Side-chain replacements in a minibinder against a bacterial LuxR family regulator

The target is a bacterial protein annotated as a LuxR family transcriptional regulator, and the sequence used may represent just one domain. The site is a helical surface and the strand and loop beside it. The binder is a 69-residue minibinder. All structures and binding outcomes described here come from structure prediction, and none is measured.

Target sequence: MDQEKKHKLKQEYKQTPQPMGIFRLRNLVNHKILVGSSTSLDKKFNGLQMSLDSGVYPSKDLIRDWTEYGRESFVFEILDELEPRDVPDYQVKADLKALEELWLEKLKPFEERGYNWKNKNKYMAK

Starting binder: RRSIRRFVDMFLFFAEGMKSPASLNKAYDYVLRRLRIHFPPDPETEDEVADAEREIRRIYEALLERIRQ

Predicted starting complex, target first:
Amino acid sequence: MDQEKKHKLKQEYKQTPQPMGIFRLRNLVNHKILVGSSTSLDKKFNGLQMSLDSGVYPSKDLIRDWTEYGRESFVFEILDELEPRDVPDYQVKADLKALEELWLEKLKPFEERGYNWKNKNKYMAK
Amino acid sequence: RRSIRRFVDMFLFFAEGMKSPASLNKAYDYVLRRLRIHFPPDPETEDEVADAEREIRRIYEALLERIRQ
């Protein structure tokens, strides 16, 4: 593949609006999942990898599994995309929160099923 | 053409298995809000959007009835 072609494709990707929405980080070994949301899903995946590699993340179970099984045992999946509104003062975070709550209700990624906290007031808010 | 029907499917997806009127209402409100955002007033789609809203409401009311029994 032409090096200039590779560079051009990378530049076009960076200039394309990044998807926002709901993600799932899935452990392929034990099938546990982490469900979350982001206004930039690509940046979220990179940031999550850096946080887990450094051992700095609220879920001790996720840190332990990430360290023990390794990065390659996890898959980052986009579950849902939220299309932005082209309107002034659009409250995208409120819509993301509502959508995340629906996915949490659907998938119930708590305790043995996953790494999310069942009651956010019980632990640090994420 | 854009698919208005996906919003009916979206409501069915989230509502499946819900046992709480509060959870069901959250799904209902979210899906109707997103439908209105994706399809602003437009004579070409207004009838189809209204049909989808009526179908989502019918399903919502049927599910509420089932929970109450």

The target helix presents hydrophobic A98, L99, L102 and W103 among charged D95, E101, E105 and K106. D80 lies in the strand, and L82, E83, R85, V87 and Y90 in the loop. Each mutant is built on, and compared with, the working design, meaning the best binder up to that point.

The first mutant, R2E, reverses a charge in the binder's N-terminal loop, where R2 has no lasting contact with the target. Predicted binding is stronger. E2 also has no stable partner in this model, although binder K26 gains a salt bridge to target E101. Any benefit seems indirect, and the contacts at position 2 do not explain it. R2E enters the working design.

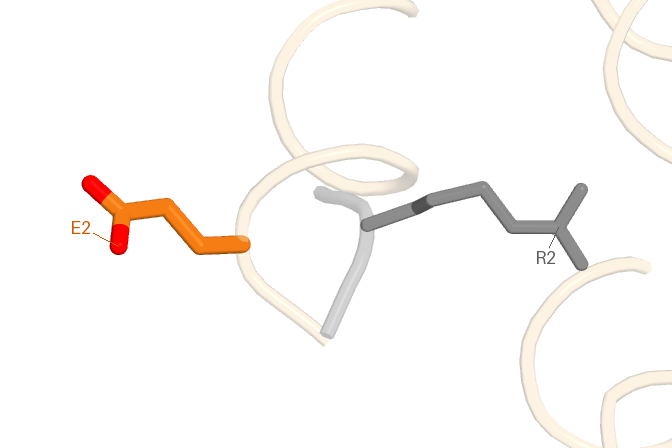
R2E, with the old binder superposed on the new pose and no target residue near enough to draw; close-ups show old side chains in gray, new ones in orange and target residues in blue. Only one of the repeated predictions is pictured each time, with dashes for its possible hydrogen bonds; the discussion ignores those that don't recur across predictions.

R33Q replaces an arginine of the binder's second helix that forms a salt bridge with target D95. The modelled interaction gets much weaker. Q33 makes no persistent contact, and binder R34 loses its hydrogen bond to the target E83 backbone, though binder S23 gains one to E105. A shorter, neutral amide probably cannot substitute for the charge pair, and R33 stays.

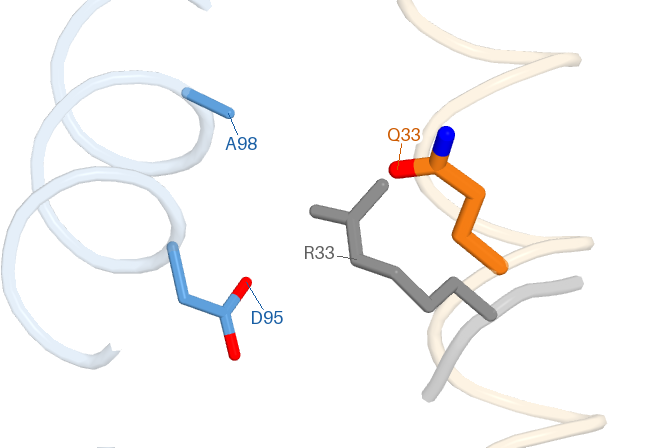
R33Q with target D95 and A98.

S23M/R34Q alters two positions in the same helix. S23 only grazes target E105, whereas R34 lies against L82, hydrogen-bonds to Y90 and the E83 backbone, and pairs with D95. Computed binding goes up. M23 rests on L102 and E105, while Q34 has just a hydrogen bond to D95. Methionine may cover hydrophobic surface beyond the reach of serine, but the two contributions cannot be separated. Both replacements are carried forward.

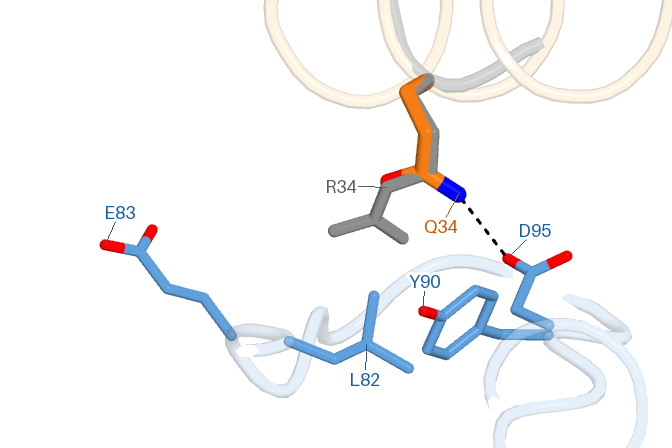
R34Q with target L82, E83, Y90 and D95.

Y30H changes the second-helix tyrosine that now lies across target D95, L99 and L102. It is predicted to weaken binding greatly. H30 touches only L99, binder Q34 loses its bond to D95, and binder R33 comes close to the like-charged target R85. The smaller, more polar ring seems unable to span this largely hydrophobic surface, so Y30 is retained.

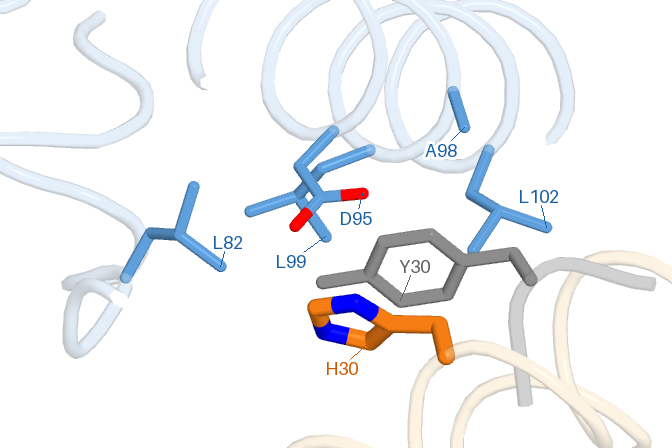
Y30H with target L82, D95, A98, L99 and L102.

R33M puts a flexible, uncharged chain in place of the arginine, which both rests against target D95 and pairs with its charge. Predicted binding is weaker. M33 lies on R85 instead, and other contacts rearrange, with binder F14 leaving L99 and Y30 leaving D95. As with glutamine, the missing salt bridge is the likely cause, and the working design is unchanged.

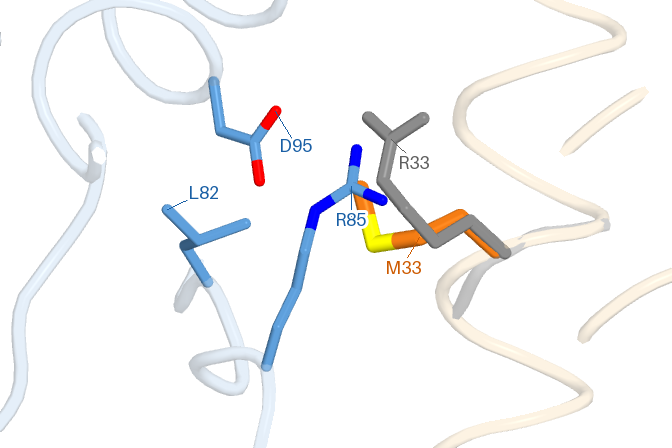
R33M, with the old binder superposed on the new pose, and target L82, R85 and D95.

H38R replaces a second-helix histidine that leans on target R85. The replacement is predicted to be tolerated, with binding about the same. R38 brings its positive charge near that of R85, a pairing that offers no attraction but that long, mobile side chains may accommodate. With no clear gain, H38 stays.

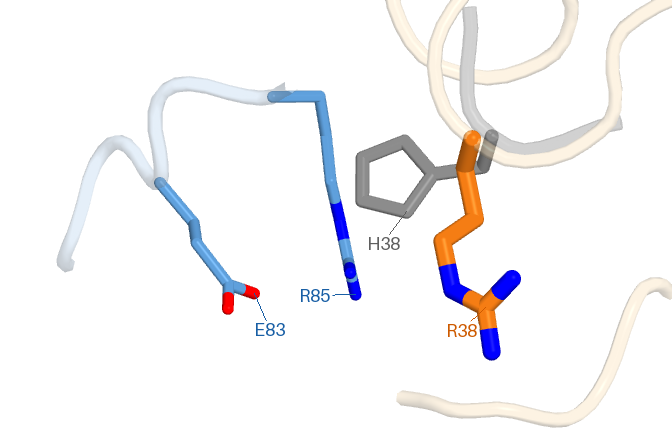
H38R with target E83 and R85.

F13Y/A27V enlarges a residue in each of the first two binder helices. F13 lies against target W103 and K106, with a backbone hydrogen bond to the latter, and A27 touches L102. Computed binding goes down. Y13 and V27 preserve these contacts, but binder M23 comes away from L102. Valine could be crowding that leucine, or the added hydroxyl could be unfavorable; the pair does not distinguish these possibilities. Neither replacement is kept.

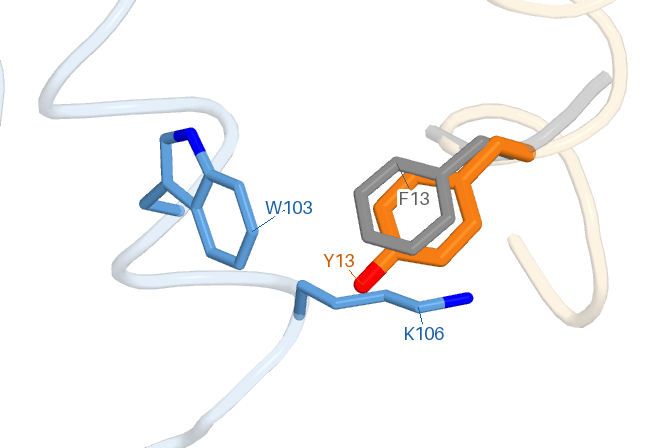
F13Y with target W103 and K106.

I37V trims a methyl group from a second-helix residue that contacts R85 and Y90 in the target loop. The modelled interaction gets stronger. V37 retains both partners, and binder Q34 gains a hydrogen bond to Y90, although binder M18 loses touch with E105. The smaller side chain may let the helix settle better against the loop. I37V joins the working design.

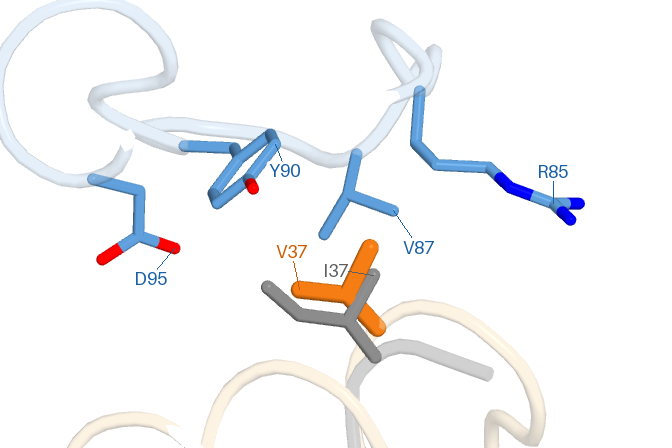
I37V with target R85, V87, Y90 and D95.

F13E/Y30N makes two aromatic positions polar: F13, which contacts target W103 and K106, and Y30, which covers D95, L99 and L102. The pair is predicted to be severely damaging. The binder cannot be placed reliably, so no new contacts can be read. Loss of hydrophobic cover in both helices is a plausible cause, and both rings stay.

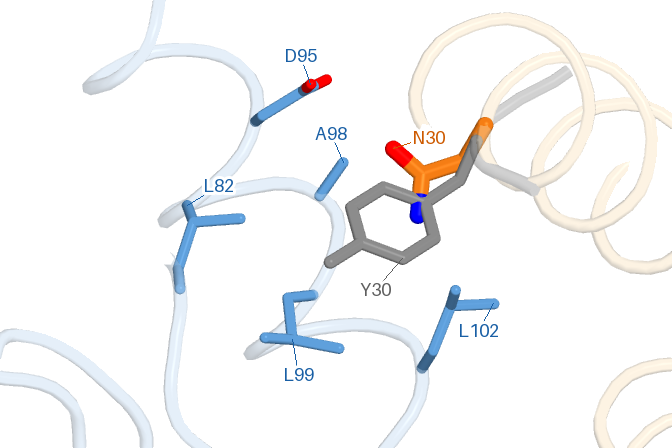
Y30N, with the mutant superposed on the earlier design's pose, and target L82, D95, A98, L99 and L102.

K26M/R33I exchanges two positive residues of the second helix for hydrophobic ones. K26 lies along target E101 and L102 and forms a salt bridge with E101, while R33 pairs with D95. Predicted binding is far weaker. M26 touches A98 and L102, I33 lies on R85, and binder Q34 trades its bonds to Y90 and D95 for one to the E83 backbone. Nonpolar contacts apparently do not make up for the lost charge pairs, though the share due to K26M is unknown. The mutant is set aside.

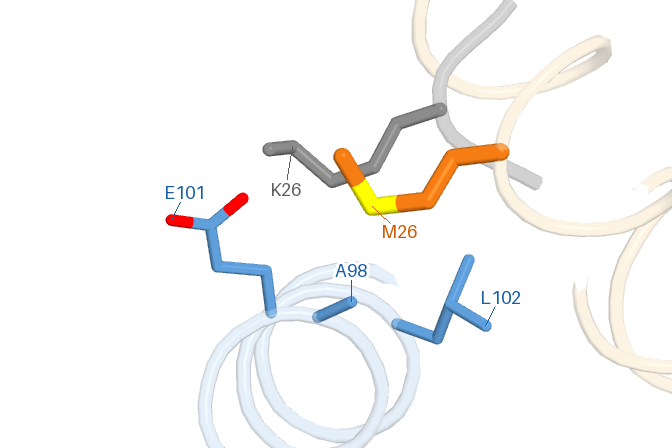
K26M with target A98, E101 and L102.

Y30F/H38Q removes the hydroxyl from the ring over target D95, L99 and L102, and replaces H38, which now both touches and hydrogen-bonds to R85. Computed binding drops sharply. F30 keeps the tyrosine's partners and adds L82, but Q38 only brushes R85, and binder M23 leaves L102. The lost histidine contact, the missing hydroxyl or both could be responsible. Neither replacement is adopted.

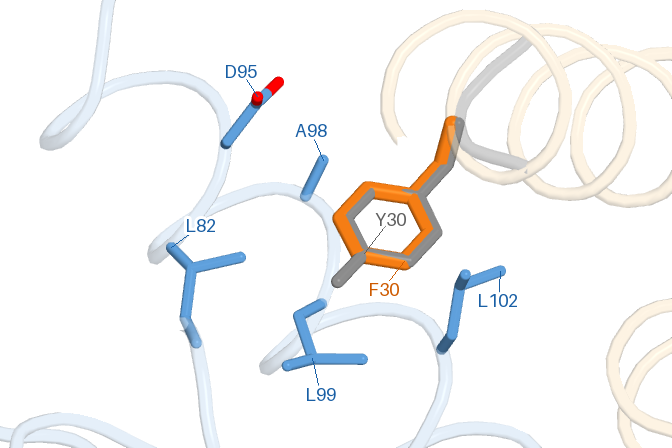
Y30F with target L82, D95, A98, L99 and L102.

E16K/Y30F combines the same change to the ring over target D95, L99 and L102 with a charge reversal at E16, a binder loop residue salt-bridged to K106. This is predicted to weaken binding greatly. The binder takes a different pose, with K16 lacking a stable partner and F30 lying on L102, W103 and K106. Repulsion between the lysines may contribute, but Y30F appears in both this mutant and the previous one, so the hydroxyl may matter too. E16 and Y30 remain.

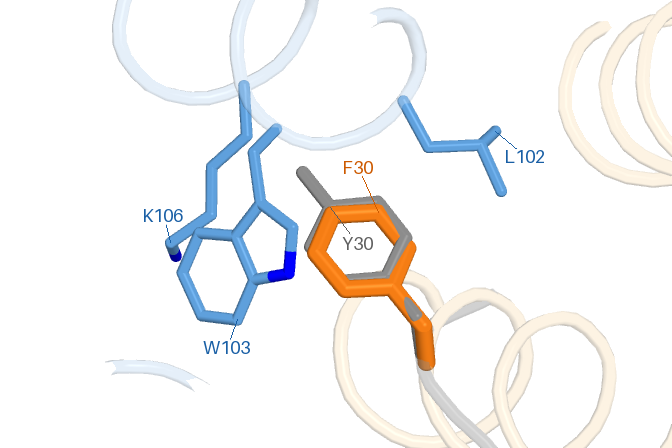
Y30F, with the old binder superposed on the new pose, and target L102, W103 and K106.

M23A/A27E shortens the methionine that contacts target L102 and E105 and puts an acid in place of A27, which also touches L102. The modelled interaction gets much weaker, and no dependable binding geometry emerges. Alanine would probably uncover part of the leucine, while glutamate would put charge against it, near acidic E101 and E105. Either could contribute, and neither is kept.

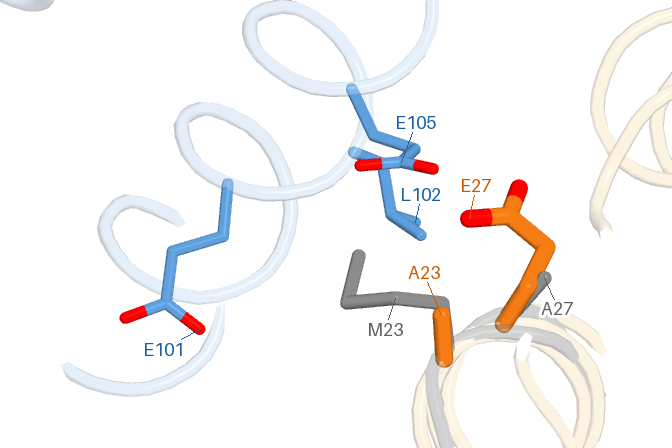
M23A/A27E, with the mutant superposed on the earlier design's pose, and target E101, L102 and E105.

R33Y places an aromatic ring where the arginine pairs with target D95. Computed binding falls steeply. Y33 touches Y90 and D95 but cannot form a salt bridge, and binder Q34 loses its bond to Y90. Together with the glutamine and methionine results, this suggests that the position needs positive charge more than bulk. R33 is retained.

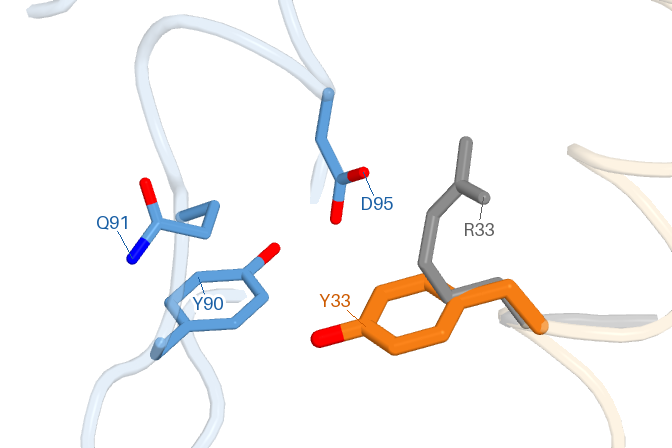
R33Y with target Y90, Q91 and D95.

F13L/F14V makes the adjacent first-helix phenylalanines aliphatic. F13 contacts target W103 and K106, and F14 contacts L99, L102 and W103. Predicted binding is far weaker, and the binder's placement is too uncertain to assign contacts. Hydrophobicity alone appears insufficient, perhaps because smaller side chains cannot match the broad faces of the rings around W103. The working design keeps both phenylalanines.

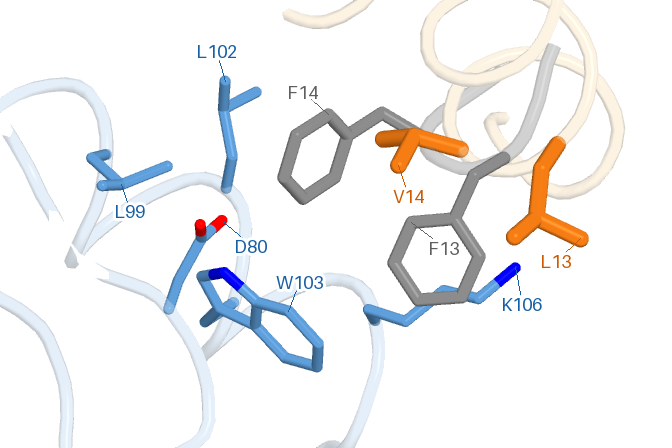
F13L/F14V, with the mutant superposed on the earlier design's pose, and target D80, L99, L102, W103 and K106.

F13I/K26R replaces the ring against target W103 and K106 and the lysine along E101 and L102. The combination is predicted to be highly damaging. I13 keeps its contact and backbone bond with K106 but misses W103, and R26 keeps the E101 salt bridge but misses L102. The bridge from binder E16 to K106 and the bond from Q34 to Y90 also disappear. Reduced hydrophobic contact at either position may underlie the decline, and the mutant is dropped.

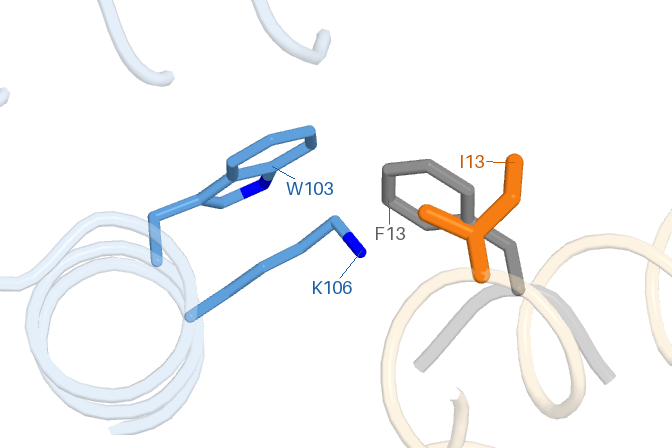
F13I with target W103 and K106.

F14M/A27M introduces methionine at F14, which covers target L99, L102 and W103, and at A27, which sits against L102. Computed binding goes down by a wide margin, leaving the arrangement of the complex uncertain. A flexible chain may be a poor substitute for the ring, and position 27 may lack room for a long one. Neither replacement is carried forward.

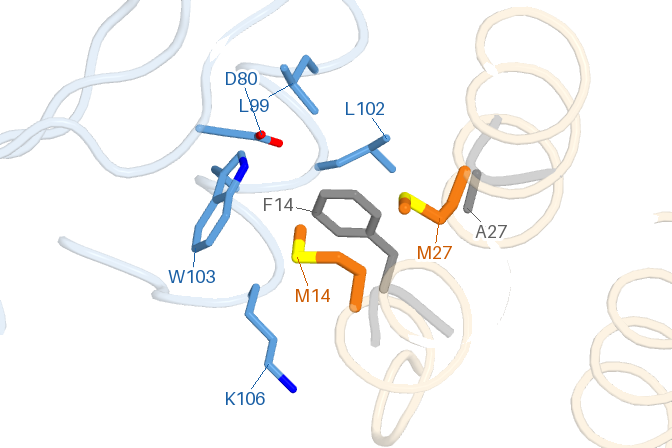
F14M/A27M with target D80, L99, L102, W103 and K106.

Y30E/H38D puts acids in place of Y30, over target D95, L99 and L102, and H38, which hydrogen-bonds to R85. The modelled interaction gets far weaker, with no trustworthy docking arrangement. D38 could in principle pair with R85, but E30 would put a negative charge against leucines and near D95, which may outweigh any benefit. The working design stands.

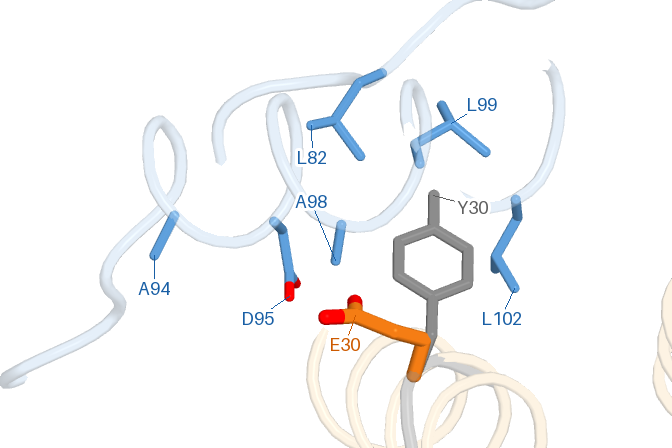
Y30E, with the mutant superposed on the earlier design's pose, and target L82, A94, D95, A98, L99 and L102.

The best design overall is R2E/S23M/R34Q/I37V. Its predicted binding is much stronger than that of the starting binder, and its interface is modelled with confidence. In this complex binder E2 forms a salt bridge with target R85, a contact not seen when it was introduced.

Final binder: RESIRRFVDMFLFFAEGMKSPAMLNKAYDYVLRQLRVHFPPDPETEDEVADAEREIRRIYEALLERIRQ

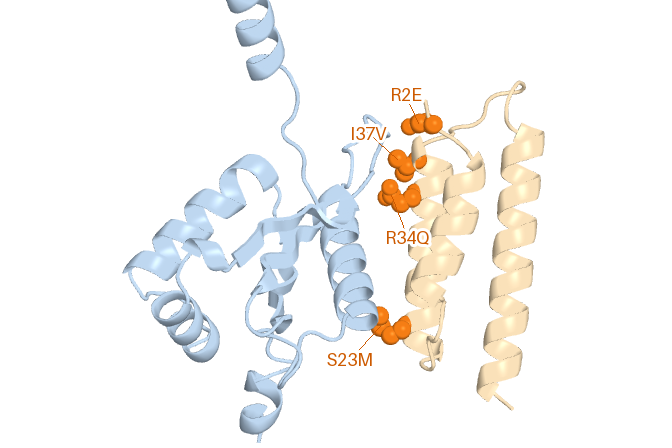
The final complex, with the target in pale blue, the binder in pale orange and side chains that differ from the start as orange spheres.

The predictions favor a binder that covers target L99, L102 and W103 with aromatic rings, here F13, F14 and Y30, supported by methionine at 23 and a small alanine at 27. Around this patch they favor complementary charges: binder R33 for target D95, K26 for E101 and E16 for K106. Toward the target loop they favor a compact V37 against R85 and Y90, an acid at position 2, and Q34 bonding to Y90 and D95, with histidine or arginine acceptable at 38. The evidence is most direct for Y30, R33, V37 and E2, which were varied singly; most other preferences rest on paired replacements. The changes to avoid, according to the models, are shrinking the aromatic rings or making them more polar, putting bulk or charge at position 27, and giving up the salt bridges to the target helix, most clearly that from R33 to D95.